# Side-chain requirements of a nanobody against an acyl carrier protein

The target was an acyl carrier protein from Planctomycetota, or possibly one domain of it: MEATRVSDENLEEGVIAIVSDQLNVPVEEITKESSFIDDLKADSLDLVELVMEFEDRFEVTIPDEDYEKIKTVGDAISYIKEKSGNA

The starting binder was a nanobody (VHH): QGQLVESGGGLVQPGGSLRLSCADAGSSFGDYVYAWYRQAPGKERELVARIRTDGSADYADFVKGRFTISRDNAKSTLYLQMNSLKPEDTAMYYCARFGISDGGLALYWGQGTRVTVSA

Here is the predicted structure of the unmutated complex.
């Protein structure tokens, strides 16, 4: 399969790994539908650290007005995919 | 509840110093991450510094070495010590509290304090 320069599976796996590491949740318990607050039990500190790690790892900038768009793991994947474009 | 009030802004010459303060009375100050953001005219608001509940801090690349964020949990007050100020630092400076709203990360803002760095 000839993928573009950006692989959806690599990006998705990267986001899940960050979430697993930062929140101390096994990767097998994380899905795209997992909400950071309700399912993964993140607090505001956890969320700000996740955002910073996403910015660093994926070389994106997440402005404050976009924070509300990122409520689930799937939201984060979609946001980063859109903002990173051609990595 | 919890209204952020910034102070300490003003006019300063290049190379000068200012100390900004932000009071967040009526909140559980020690339970929150706080930040300073700034917005120059015609530009997007940008992070300056962030301080965690344990006092550890992160800085935007443009401010490392010049600014120091700190907190006094007993006084419910956040500080930004700004040294070696440059004209590019001219902006409205906002105190922000990180919280949760509608299932996601949210920022609650103060009214801002103006910093002008001019010869």
């Amino acid at each position: 399969m000839e993928a573009t320069r950006v692989s959806d599976e690599n990006l998705e796996e990267g986001v899940i790994a960050i979430v697993s590491d930062q929140l101390n949740v096994p990767v097998e318990e994380i899905t795209k539908e997992s909400s950071f607050i309700d399912d993964l039990k993140a607090d505001s500190l956890d969320l700000v650290e996740l955002v910073m790690e996403f910015e660093d790892r994926f070389e994106v900038t997440i402005p404050d007005e976009d924070y509300e768009k990122i409520k689930t793991v799937g939201d984060a994947i979609s946001y980063i995919k859109e903002k990173s474009g051609n990595a | 509840q919890g209204q952020l009030v910034e102070s300490g802004g003003g006019l300063v010459q290049p190379g000068g110093s200012l100390r900004l303060s932000c009071a967040d009375a009526g909140s559980s100050f020690g339970d929150y991450v706080y930040a300073w953001y700034r917005q120059a005219p015609g530009k997007e608001r940008e992070l300056v510094a962030r301080i965690r509940t344990d006092g550890s801090a992160d800085y935007a690349d443009f401010v490392k070495g010049r600014f120091t964020i700190s907190r006094d949990n007993a006084k419910s007050t956040l500080y930004l010590q700004m040294n070696s100020l440059k004209p590019e630092d001219t902006a409205m400076y906002y105190c922000a509290r990180f919280g949760i709203s509608d299932g996601g990360l949210a920022l609650y803002w103060g009214q801002g304090t103006r910093v002008t760095v001019s010869a």

The site was largely helical, with a hydrophobic patch (target L45, L47, V48, M52 and Y67) accompanied by charged residues such as target D43, E49, D64 and K71. The nanobody met it mainly through CDR3, with further contacts from CDR1, CDR2 and the framework. Residues are numbered sequentially along each chain, not by an antibody scheme.

All structures and binding outcomes were computational estimates, and none was measured. Each candidate was made from, and compared with, the best design at that point, called the baseline.

## CDR3 and the helical face

The first candidate carried L105I, at a binder leucine that lay against target S44, L47, V48 and Y67. It ranked about level with the baseline and was not kept. Isoleucine exchanged target S44 for V51 and formed a backbone hydrogen bond with target E68. Elsewhere, binder R50 gained a hydrogen bond to target Y67, while binder R52 lost its salt bridge to target E49, so gains and losses may have cancelled.

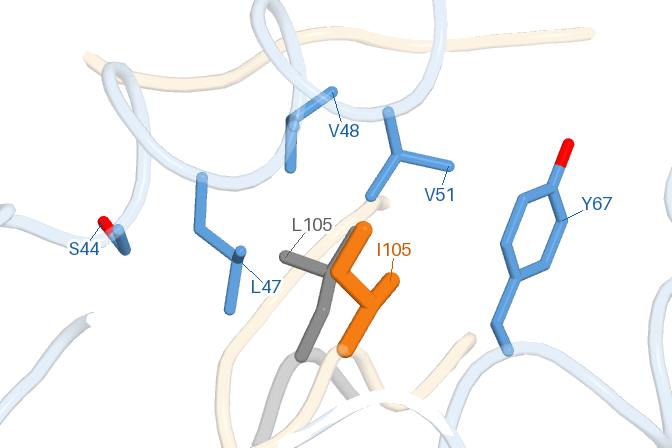
Binder L105I, with the old side chain in gray, the new one in orange, and target S44, L47, V48, V51 and Y67 in blue. The close-ups each come from a single predicted structure, whose polar contacts are dashed; the text goes by what most predictions agree on, which may be fewer bonds.

L107A shortened a binder leucine that touched target D64 and Y67. The predicted loss was large. No reliable complex emerged, which suggested that the leucine's bulk helped seat the loop.

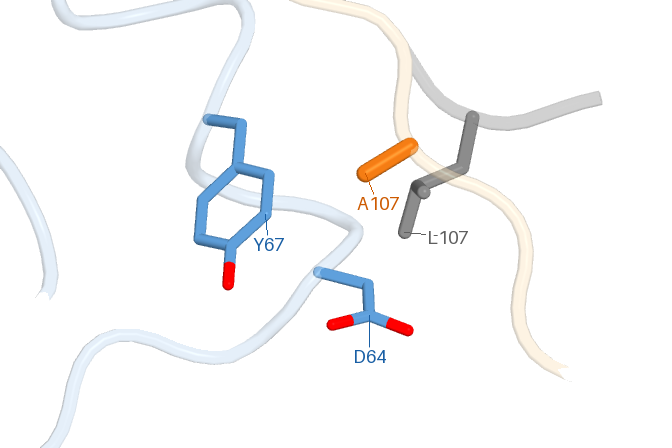
Binder L107A beside target D64 and Y67.

L105Q put an amide where the binder's leucine met target S44, L47, V48 and Y67. It was predicted to impair binding severely. The binder could not be placed with confidence, perhaps because a polar group is costly to bury among mostly nonpolar neighbours.

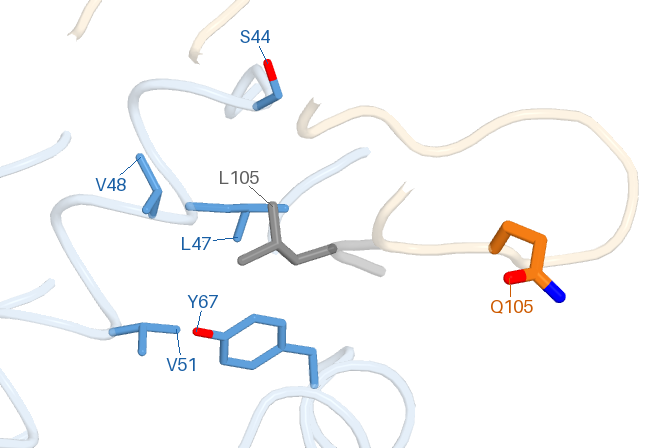
Binder L105Q overlaid on the baseline pose, with target S44, L47, V48, V51 and Y67.

I100F introduced a ring at the binder isoleucine contacting target I37, D43 and S44. This candidate ranked far lower. Its position on the target was uncertain, and the ring may have been too large for the available space.

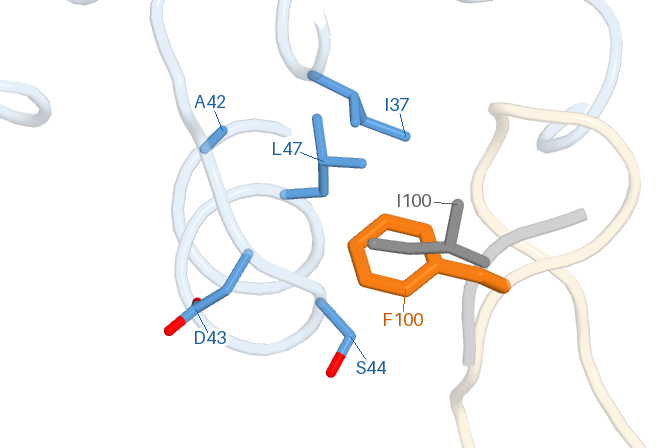
Binder I100F near target I37, A42, D43, S44 and L47.

## CDR3 along target D64 to K71

G104A added a methyl group to a binder glycine that only grazed target I37, L47, I70 and K71. The predicted effect was positive, and the candidate became the baseline. Alanine rested against target E68 and K71, probably adding useful contact and perhaps also restraining the loop.

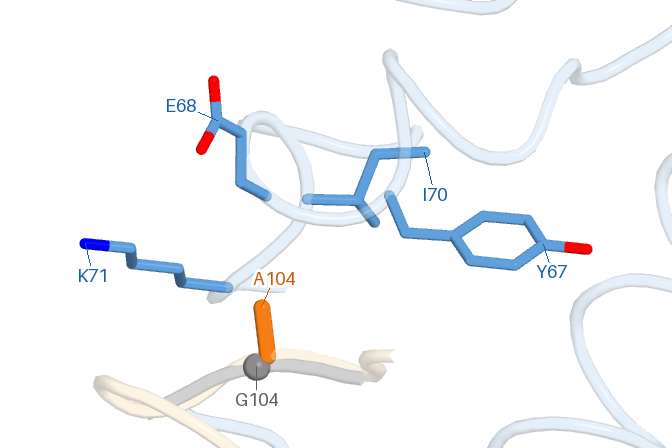
Binder G104A with target Y67, E68, I70 and K71.

On this baseline, L107A again trimmed the binder leucine lying on target D64 and Y67. The predicted effect was strongly negative. Alanine still reached Y67 but not D64, and binder I100 lost contact with target D43. Together, the two L107A candidates suggested that a methyl group was too short to span this surface.

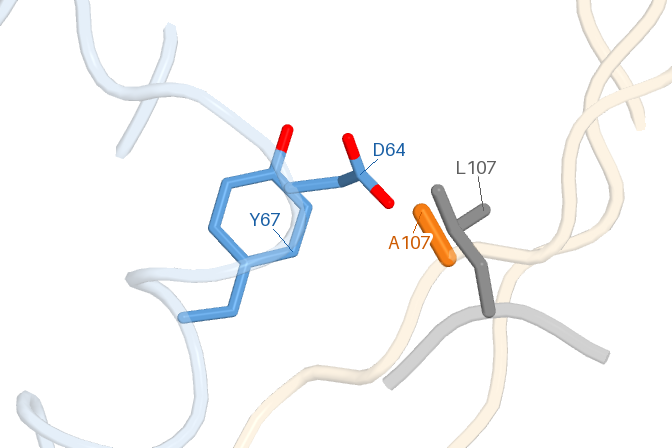
Binder L107A in the A104 background, with target D64 and Y67.

A104S gave a hydroxyl to the binder alanine touching target E68 and K71. It was predicted to improve binding and was carried forward. Serine had the same partners, so the contacts did not explain the gain, although a small polar group might suit these charged neighbours.

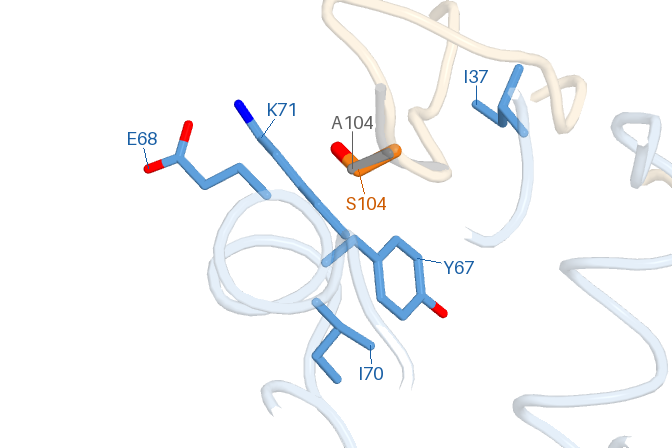
Binder A104S among target I37, Y67, E68, I70 and K71.

## CDR2 opposite target L45 and E49

R52V replaced the binder arginine that formed a salt bridge with target E49. The candidate ranked higher, and V52 joined S104 in the baseline. Valine settled against target L45, binder L105 regained a contact with target S44, and binder R50 left target M52. Exposed salt bridges often contribute little because water competes for both charges, so covering a leucine may have been worth more.

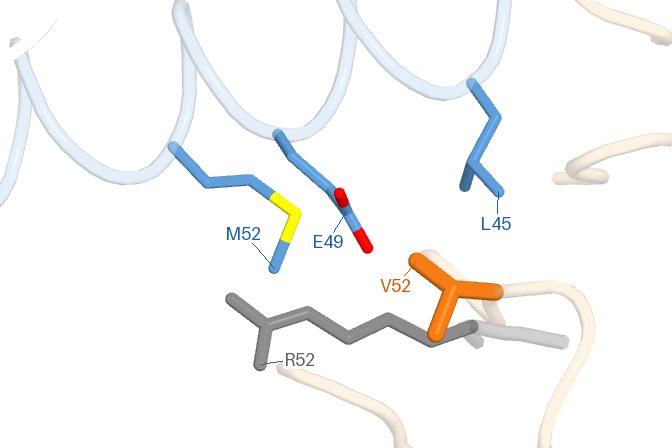
Binder R52V facing target L45, E49 and M52.

## The middle of CDR3

L105K placed a positive charge at the binder leucine surrounded by target S44, L47, V48 and Y67. A large predicted loss followed. The complex could not be modelled reliably. Although the target was acidic overall, this patch probably offered little compensation for burying a charge.

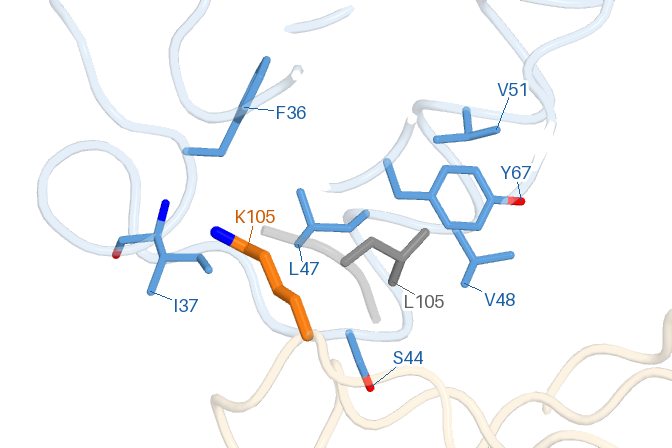
Binder L105K overlaid on the baseline pose, with target residues including S44, L47, V48 and Y67.

D102G removed the side chain of a binder aspartate whose backbone was hydrogen-bonded to target K71. Predicted binding was essentially unchanged, and the baseline kept D102. Glycine preserved the bond, as might be expected of an interaction made by the main chain.

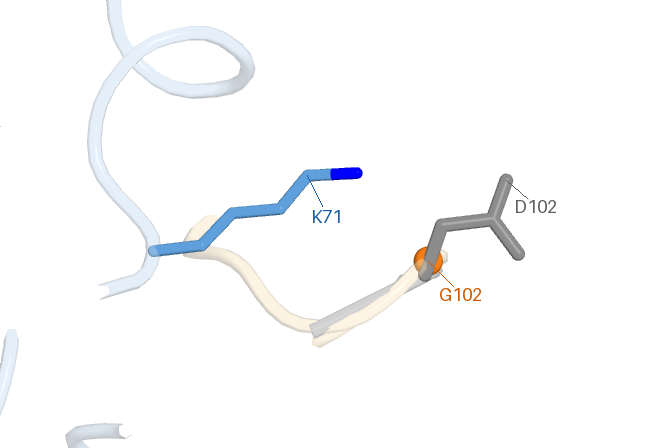
Binder D102G next to target K71.

S101E introduced an acid at a binder serine with no consistent target partner. The predicted effect was neutral, so serine stayed. Glutamate also found no lasting partner, and a new contact between binder D58 and target M52 brought no evident benefit.

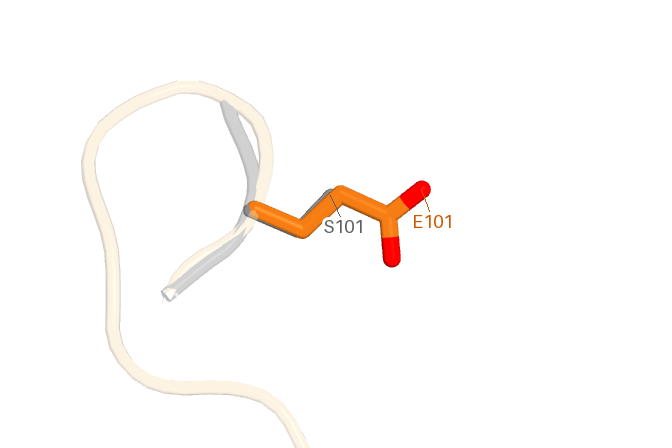
Binder S101E, with no target residue near enough to be drawn.

I100H set an imidazole in place of the binder isoleucine, which by then touched target I37, D43, S44 and L47. It ranked far below the baseline. As with phenylalanine, no dependable binding arrangement was found, suggesting that flat rings fitted poorly here whatever their polarity.

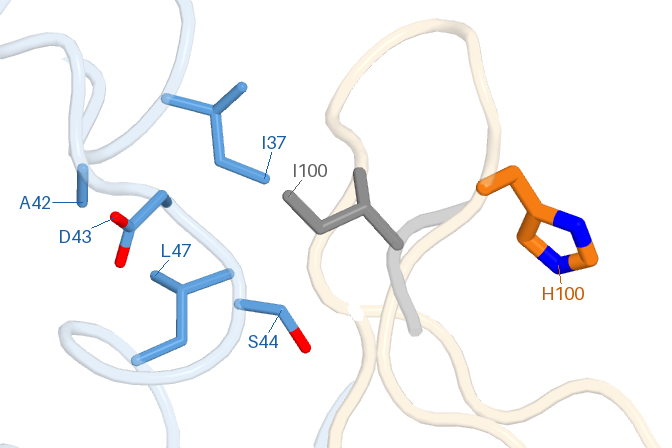
Binder I100H with target I37, A42, D43, S44 and L47.

I100V took one carbon from the same isoleucine, against the same target residues. The ranking hardly moved, and I100 was retained. Valine held target I37 and S44 while giving up D43 and L47, so a branched aliphatic shape seemed to matter more than full reach.

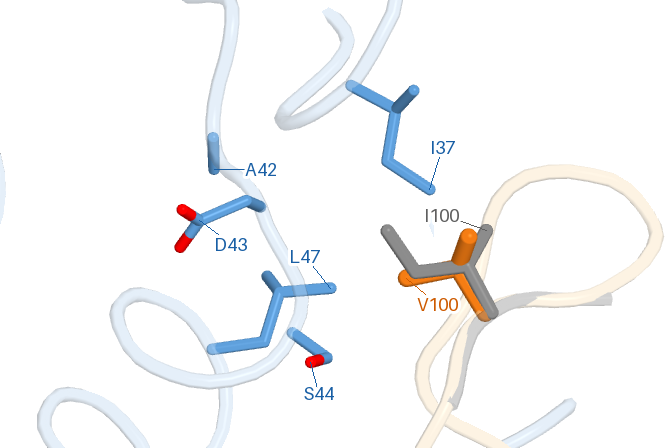
Binder I100V alongside target I37, A42, D43, S44 and L47.

L105I was then made in the V52/S104 baseline, where the leucine contacted target S44, L47, V48 and Y67. It was predicted to impair binding. Isoleucine lost S44 without the target V51 and E68 contacts seen earlier, although binder V52 reached target M52. That missing compensation may explain why a previously neutral replacement now carried a cost.

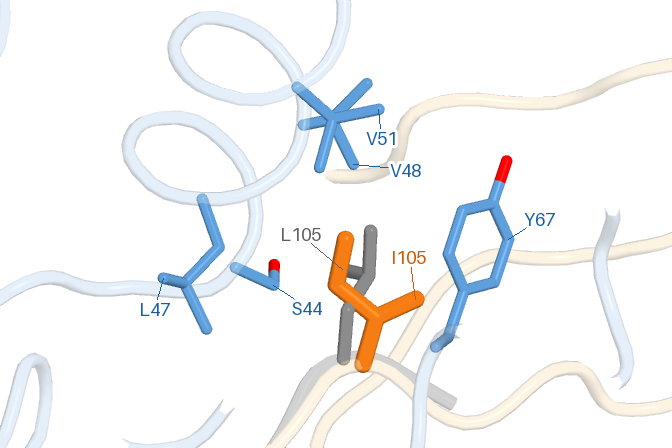
Binder L105I in the V52/S104 background, with target S44, L47, V48, V51 and Y67.

## CDR1 and CDR3 around target V48

V33W enlarged the CDR1 valine that rested on target L45 and V48. The result was a large predicted loss. Tryptophan kept both partners and added target E49 and M52, and binder R50 and D58 also reached M52, but binder L105 lost target S44. The bulky ring may have shifted the binder, broadening contact at the expense of fit.

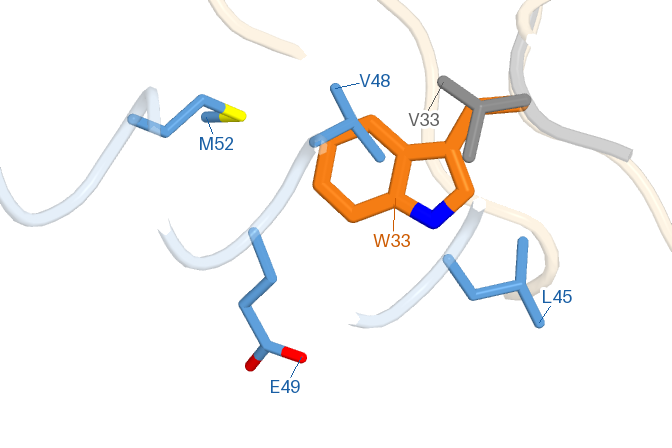
Binder V33W opposite target L45, V48, E49 and M52.

L105Y brought a phenol ring to the binder position enclosed by target S44, L47, V48 and Y67. The candidate ranked far lower. Its placement remained unresolved, plausibly because tyrosine was too long and rigid for the space that leucine occupied.

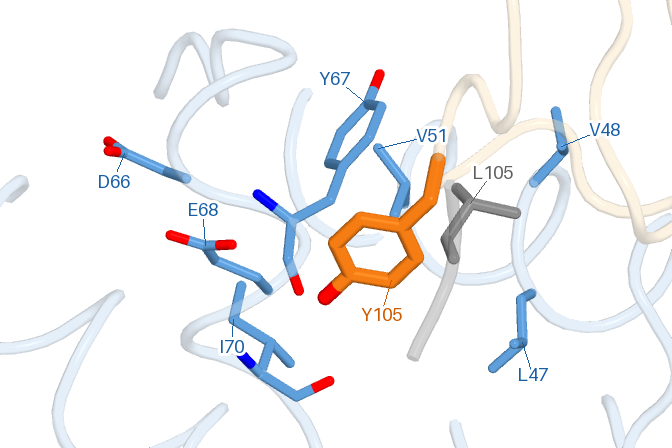
Binder L105Y overlaid on the baseline pose, with target residues including L47, V48, V51 and Y67.

F98V reduced the CDR3 phenylalanine that bridged target V48 and Y67. Its predicted effect was negative, and the baseline stood. Valine touched only V48, and a new contact between binder D58 and target M52 apparently did not make up for the lost reach to Y67.

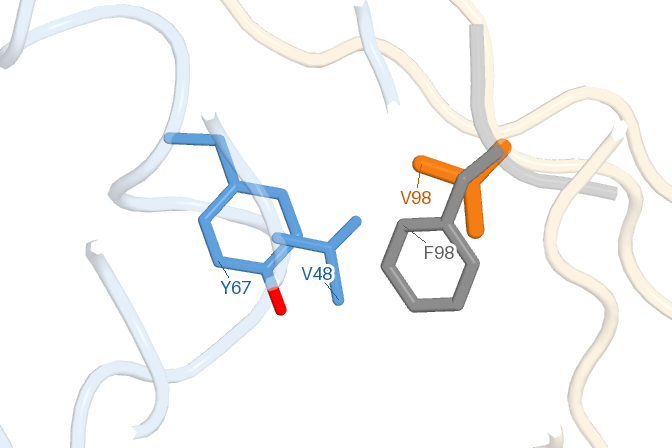
Binder F98V with target V48 and Y67.

## The interface as a whole

The best design carried R52V/G104S and ranked far higher than the start, with a confidently predicted interface: QGQLVESGGGLVQPGGSLRLSCADAGSSFGDYVYAWYRQAPGKERELVARIVTDGSADYADFVKGRFTISRDNAKSTLYLQMNSLKPEDTAMYYCARFGISDGSLALYWGQGTRVTVSA

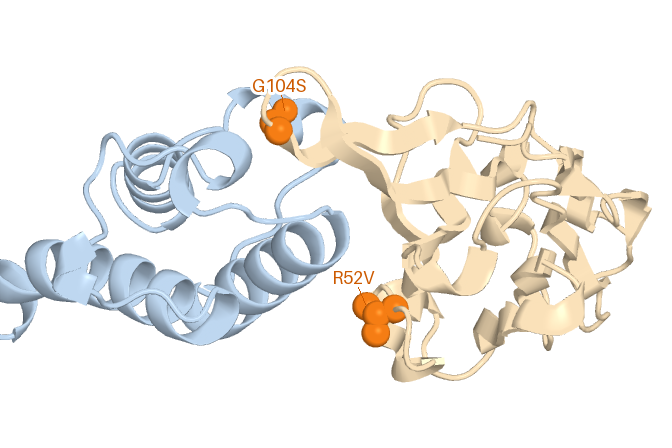
The final complex, with the target in pale blue, the binder in pale orange, and the R52V/G104S side chains as orange spheres.

The predictions favored a binder that covered the target's hydrophobic patch with closely sized nonpolar side chains. In CDR3, this meant leucine at 105 against target L47, V48 and Y67, isoleucine or valine at 100 against target I37 and S44, phenylalanine at 98 across target V48 and Y67, and leucine at 107 along target D64 and Y67.

Around that core, they favored compact valines at binder 33 and 52 against target L45, and serine over alanine over glycine at binder 104, beside target E68 and K71. Binder positions 101 and 102 each tolerated the one replacement tried. The changes to avoid, on these predictions, were polar, charged or aromatic residues at binder 105, where even isoleucine was neutral at best, rings at 100, tryptophan at 33, and shorter side chains at 98 or 107.